The target is an RVP_2 domain-containing protein from Cephalotus follicularis, possibly a single domain of it: MRVHGTIGHCQVILLIDSSSTHNFFNNKVVENSGLSPNSEGSFEVAIANGEKLSSSGLYDGVCIMLQGVPMVVDFYLLPLGGYDAVLGAQWLRTLGPILWEFSKLQMSFSTCGSNVVLQGMHRPENRL

The starting design is a 63-residue minibinder: GYEDPDDIKADAKYLMYYDEDKNGRWYVLMIDVETGKRYLIDIEKDYKVFARFFGFLSYKLVN

Backbone model:
């Protein structure tokens, strides 16, 4: 599910991806946000097709805004195609129970005593 | 017990809970809120069940 948000005041499109283990973001997000890495290194990332990628940095404690809701997440730097960032199971685990309605592209959860509803971007299905 | 993940419907509401087991395997517990039917989804093994509803990149940090 694709959602609008911000990372360090940079407008981004994030993919909420239940099949990814961790959170990742593109180098352009880092460049546009002025973030500095917390840890340098080489981190191996596998994708579904068996291909291996390398992440060159971990960015801990990154402040993001998801549709008006502030959150703090850790990101691994990774070249992403078509997305600015990916939010995976590491983040989804922190939300507790999530009420999901696939037909509406909506997910709801509680954070800091408030109920949050995230609305996914509608895929353009216009023919021609 | 758990139901067959292939029975998951796009027009239902699910309560979903993400966790990691002691072996580092990620899973999702899904509960149909109307029927109470429960599904245990292995994120790595059963990831295609989400392909109908999510984009899936399946990025796995492996060290």

The binder's first strand pairs with the target's I98 to W100, near the aromatic F102. Its tail runs along the target's D17 to T21 loop and on to E44 and A46, while binder Y18 and W26 rest against the target helix carrying R93. All structures and outcomes here are computed predictions, with no affinity measured. Replacements always name binder residues.

What happens with F54M and L57Q? Both sit in the loop after the binder's helix, F54 against target W100 and F102, and L57 against target L15 and Y83. The design ranks better and becomes the running best. M54 keeps the aromatic neighbours and reaches target M1, while Q57 preserves leucine's contacts, including a backbone hydrogen bond to target D17. Binder Y18 also gains a hydrogen bond to target W100. Methionine's flexibility or glutamine's polarity may help, but their effects cannot be separated here.

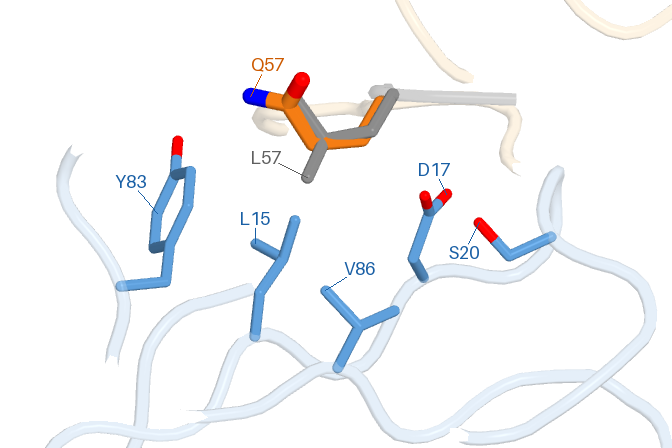
L57Q beside target L15, D17 and Y83, with the old side chain gray, the new one orange and target residues blue. Each close-up shows one of several predicted models, with close polar atoms joined by dashes; a bond that most other predictions lack is treated as absent in the text.

How do A10E and M16F fare? A10, in a loop, bonds to target S103 through its backbone; M16, on the first strand, pairs with target I98 and leans on W100 and F102. The modelled interaction gets weaker. Both new residues keep those contacts, but binder Y18 loses its bond to target W100, and binder D19 its salt bridge to target R93. A rigid ring at 16 may crowd the neighbourhood.

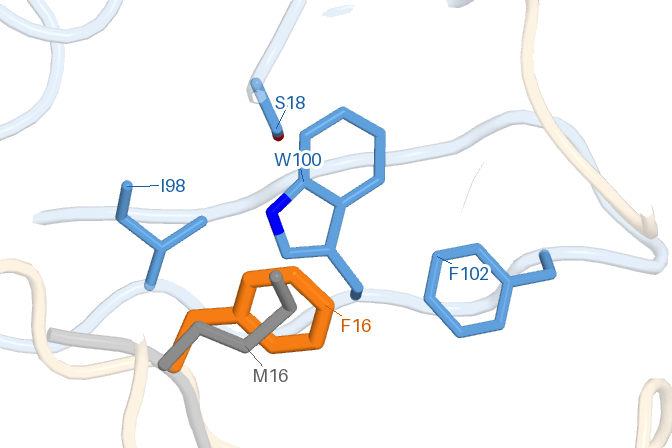
M16F with target I98, W100 and F102.

What about M16R with L61M? M16 again starts against the target's aromatic pair, and the tail's L61 touches target H22 and Y76. This design is far less likely to bind, by the model. M61 adds target F24, F43 and V45, but R16 leaves target F102 and bonds to S18, and salt bridges to target E101 and R93 disappear. Burying a charge among aromatics could outweigh the extra packing.

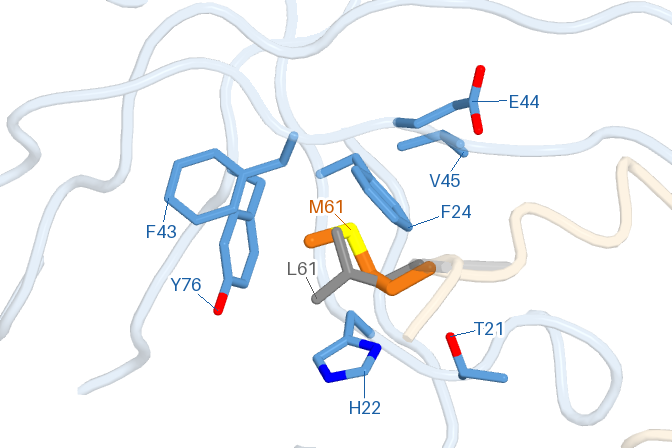
L61M among target H22, F24, F43, V45 and Y76.

Do E20R and V33S matter? E20, on the first strand, forms a salt bridge with target R93, and the loop residue V33 only grazes target L99. The ranking hardly moves. R20 gives up the bridge and S33 stays peripheral, suggesting that this charge pair contributes little.

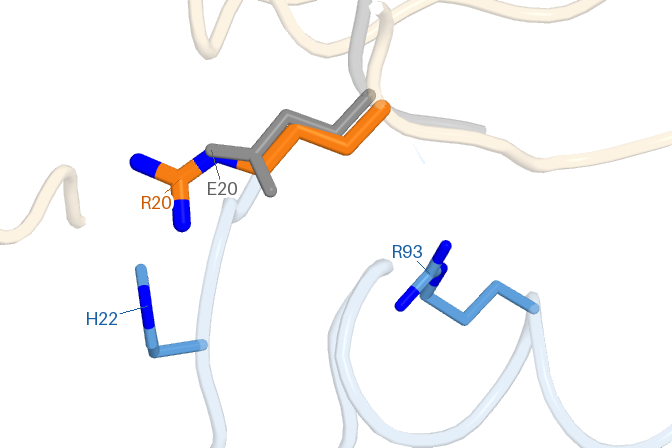
E20R near target H22 and R93.

What follows from K13L and L61H? K13, just before the first strand, makes a salt bridge with target E101, and L61 lies against target H22 and Y76. The result is expected to be a weaker binder. L13 touches target L99 and E101 but cannot pair charges, and H61 trades target Y76 for F43. Either the lost bridge or a polar ring on a greasy surface could be responsible.

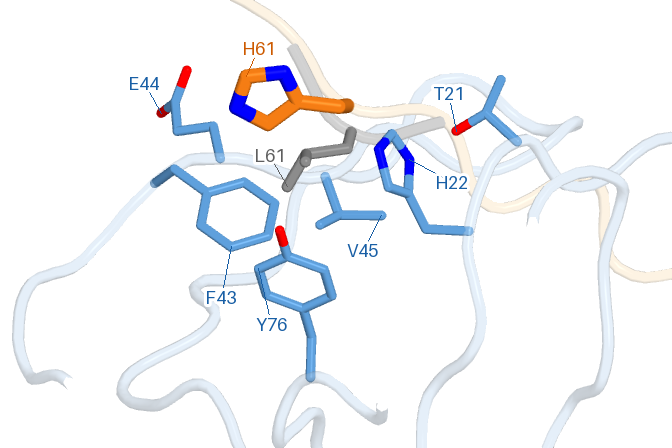
L61H with target H22, F43 and Y76.

How does the design respond to D19Y and V62H? D19, on the first strand, bridges to target R93; the tail's V62 touches target E44 and pairs with its backbone. It ranks about the same. Y19 merely brushes target R93, and H62 keeps only the backbone bond. Another charge pair with that arginine thus appears dispensable.

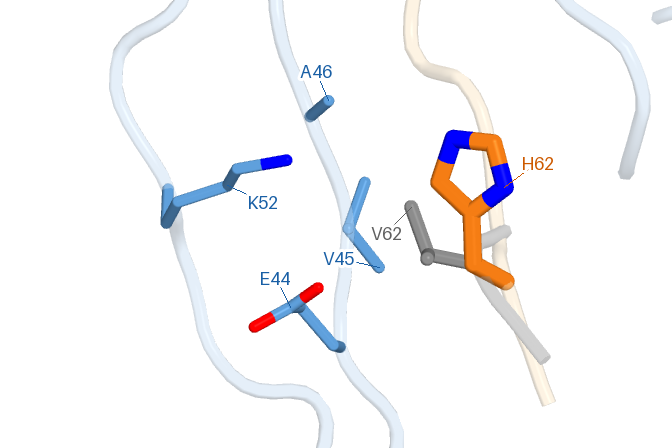
V62H beside target E44, V45 and A46.

Where do Y17N and Q57F lead? Y17, on the first strand, rests on target P97, while Q57 meets target L15, Y83 and D17. The design ranks worse. N17 scarcely reaches the proline, and F57 loses glutamine's contacts, its backbone bonding to target S19 instead. Both plausibly give up a good fit, one by shrinking and one by adding a stiff ring.

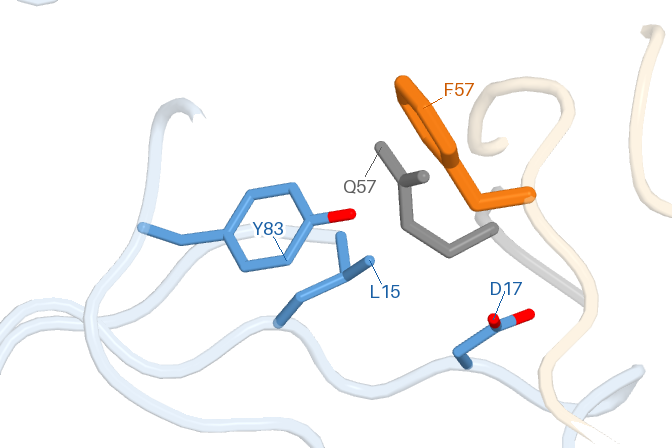
Q57F near target L15, D17 and Y83.

What comes of M16A and Y59L? M16 leans on target W100 and F102, and the tail's Y59 fills a hydrophobic pocket of target F24, V45, I47, L78, L80 and V86. The modelled interaction gets stronger, making this the running best. A16 retains just the backbone pairing with target I98. L59 lets go of target I47 and L80 but keeps the rest, along with backbone bonds to S20 and T21. Smaller residues may seat more easily, and leucine brings no hydroxyl into the pocket, though neither replacement is tested alone.

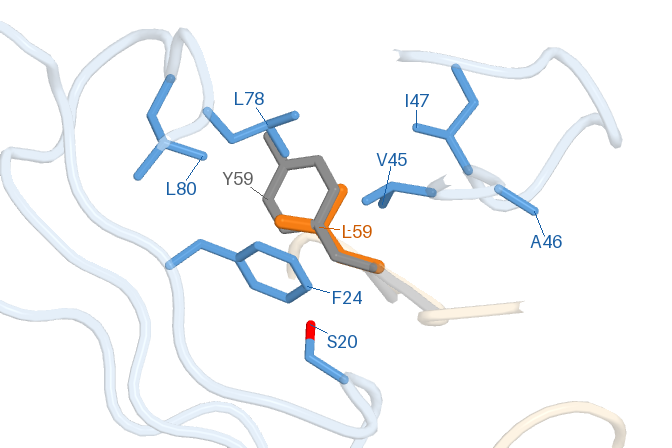
Y59L among target F24, V45, I47, L78 and L80.

Do I43V and M54F change anything? The loop residue I43 touches target S19, and M54 touches target M1, W100 and F102. The predicted interaction is essentially unchanged. V43 adds target S20 and F54 adds L105. Since restoring phenylalanine costs nothing evident, Q57 may explain the first trial's gain, although the background now differs.

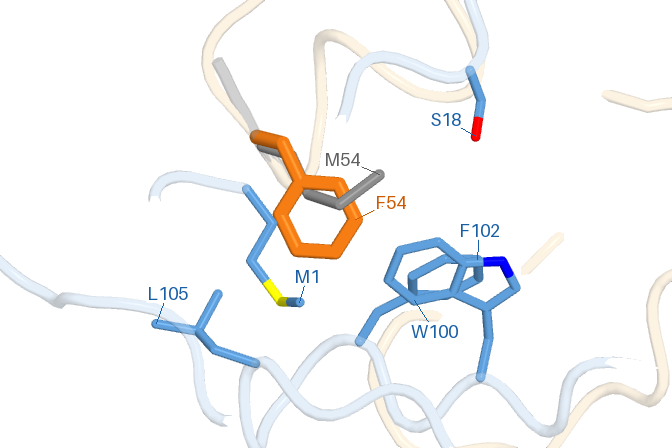
M54F with target M1, W100, F102 and L105.

And I43V with V62I? I43 starts against target S19, and V62 against target E44. The design ranks level with the running best. V43 again reaches target S20, and I62 extends to A46 and K52, probably surfaces too exposed to reward extra packing.

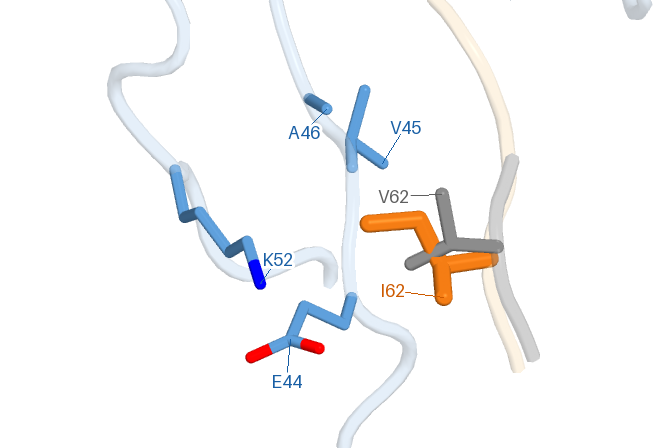
V62I beside target E44, A46 and K52.

What if V62I accompanies S58A? Besides V62 on target E44, this alters the tail's S58, which touches target A48 and bonds through its backbone to D17, S19 and S20. Binding is about as likely as before, by the model. I62 spreads as it did earlier, while A58 keeps target A48 and the S19 bond. The serine hydroxyl seems unnecessary.

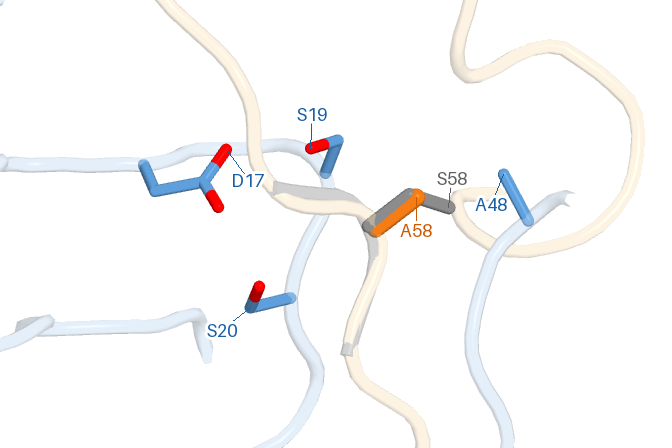
S58A with target D17, S19, S20 and A48.

How about A12K with I43V? A12, in a loop, only skims target W100 and E101, and I43 meets target S19. The ranking stays much the same. V43 picks up target S20, and K12 forms no salt bridge with E101: a nearby opposite charge does not guarantee a partner.

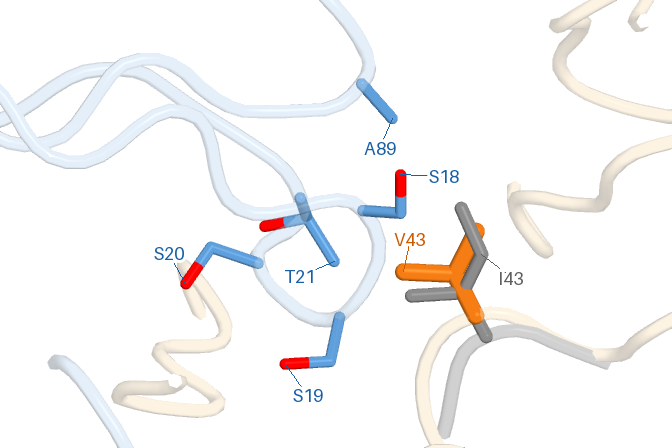
I43V near target S18, S19 and S20.

What do L15M and A16S do to the first strand? Binder L15 lies on target L99, and A16 pairs with target I98. The design is expected to be a weaker binder. M15 spreads to target P97 and I98, and S16 bonds to target W100 while binder Y18 loses its own bond there. Serine may be displacing a more useful partner.

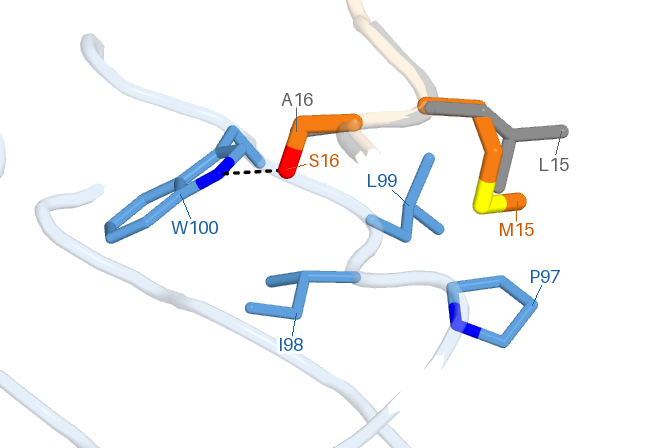
A16S and L15M with target P97, I98, L99 and W100.

Does combining M54F and V62I make a difference? M54 sits against target M1, W100 and F102, and V62 against target E44. The modelled interaction holds steady. F54 gains target L105, and I62 gains A46 and K52, but both sites seem adequately filled already.

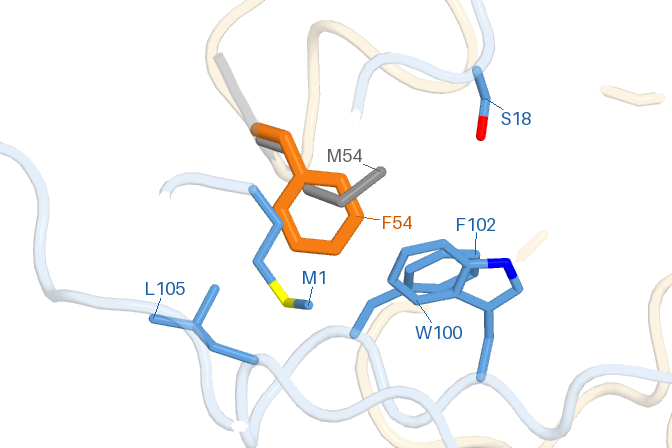
M54F among target M1, W100, F102 and L105.

What of A12K with V62I? A12 lies at the fringe of target W100 and E101, and V62 on target E44. Their replacement leaves the ranking about where it was. K12 makes only glancing contact and I62 again reaches target A46 and K52, consistent with tolerant edge positions.

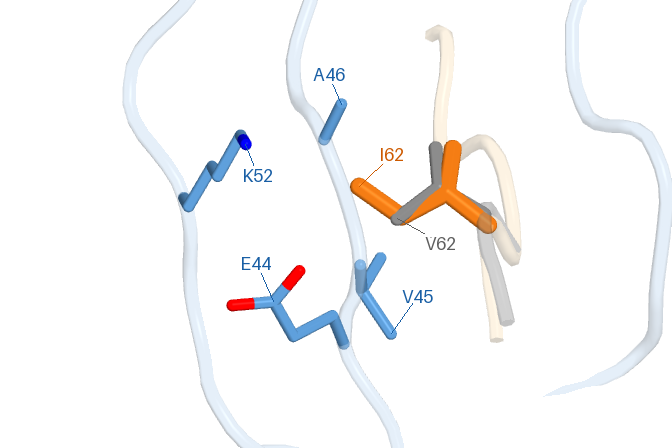
V62I with target E44, A46 and K52.

How do Y14V and A16Q play out? On the first strand, Y14 pairs with target W100 and rests on F102, while A16 pairs with target I98. The design is less likely to bind, by the model. V14 still touches the aromatics, and Q16 bonds to target S18 and W100. However, binder Y18 loses its side-chain bond to target S18, and binder A10 releases target S103. Glutamine may compete with Y18, or the missing ring at 14 may matter.

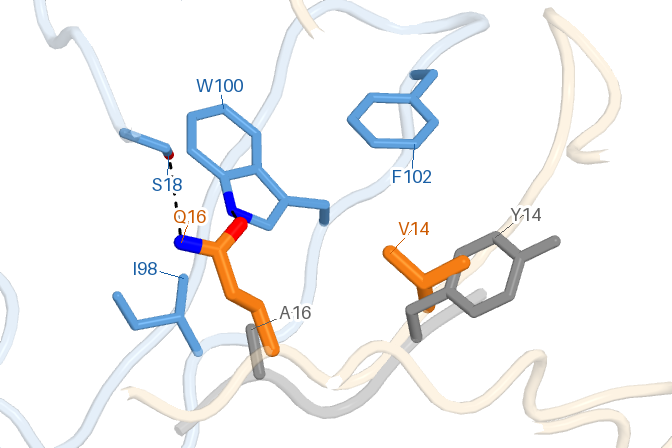
A16Q and Y14V with target S18, I98, W100 and F102.

What is the effect of F53K and M54Y? F53, on the binder's helix, lies against target F102, and M54 against target M1, W100 and F102. The modelled interaction weakens. K53 finds no lasting partner, and Y54 keeps only target F102. Given that phenylalanine is tolerated at 54, the likely culprits are tyrosine's hydroxyl, the charge replacing the ring at 53, or both.

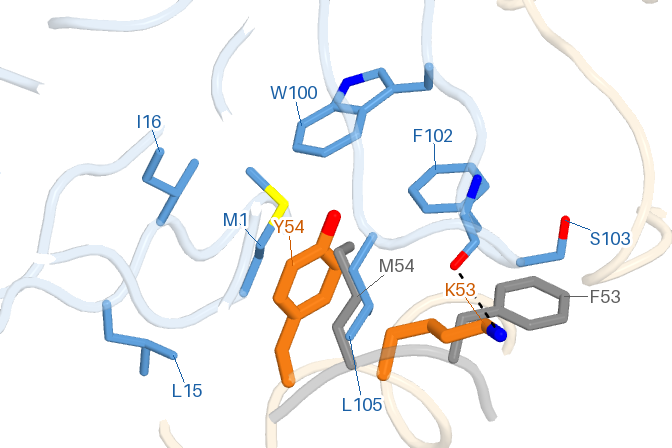
M54Y and F53K near target M1, W100 and F102.

What happens with I43L and K60R? I43 touches target S19, while the tail's K60 rests on target T21 and pairs with the backbone of A46. The design ranks about the same. L43 shifts to target S18 and R60 reproduces lysine's contacts, as might be expected of conservative replacements.

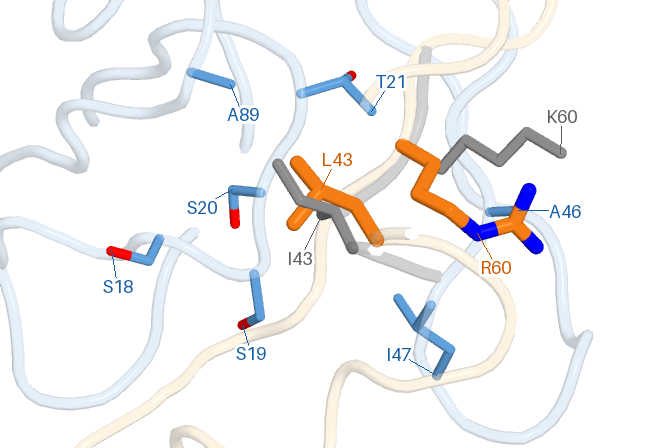
K60R and I43L with target S18, S19, T21 and A46.

The best design overall carries M16A, F54M, L57Q and Y59L. It ranks far better than the start, and its interface is predicted with confidence: GYEDPDDIKADAKYLAYYDEDKNGRWYVLMIDVETGKRYLIDIEKDYKVFARFMGFQSLKLVN

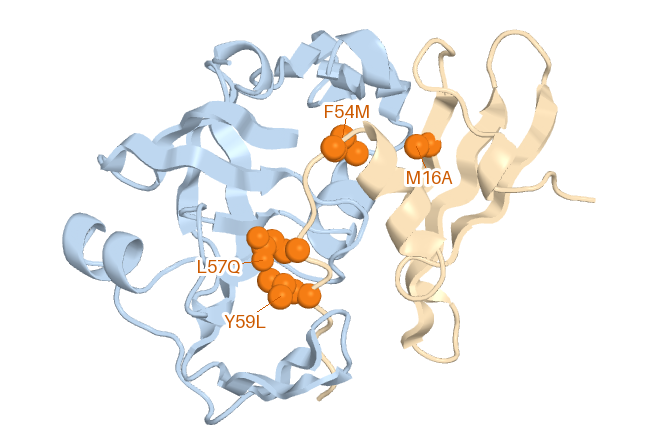
The final complex, target pale blue and binder pale orange, with side chains that differ from the start as orange spheres.

The predictions favor a binder that pairs backbones with the target at both its first strand and its tail. Along the strand, they favor alanine at 16, beside a Y18 free to bond with target S18 and W100; designs introducing aromatic, charged or polar residues at 16 all rank worse, though always alongside another replacement. Around target F102, they favor keeping Y14 and F53, with methionine or phenylalanine at 54. In the tail, they favor glutamine at 57, leucine at 59 in the hydrophobic pocket, and leucine at 61. Y18 and W26 cover the target helix, though neither is varied.

Positions 12, 19, 20, 33, 43, 58, 60 and 62 tolerate the replacements tried. The predictions caution against a ring at 57, polar groups at 53 and 54, and giving up K13, L15 or Y17. Added contacts alone are no sign of a better design.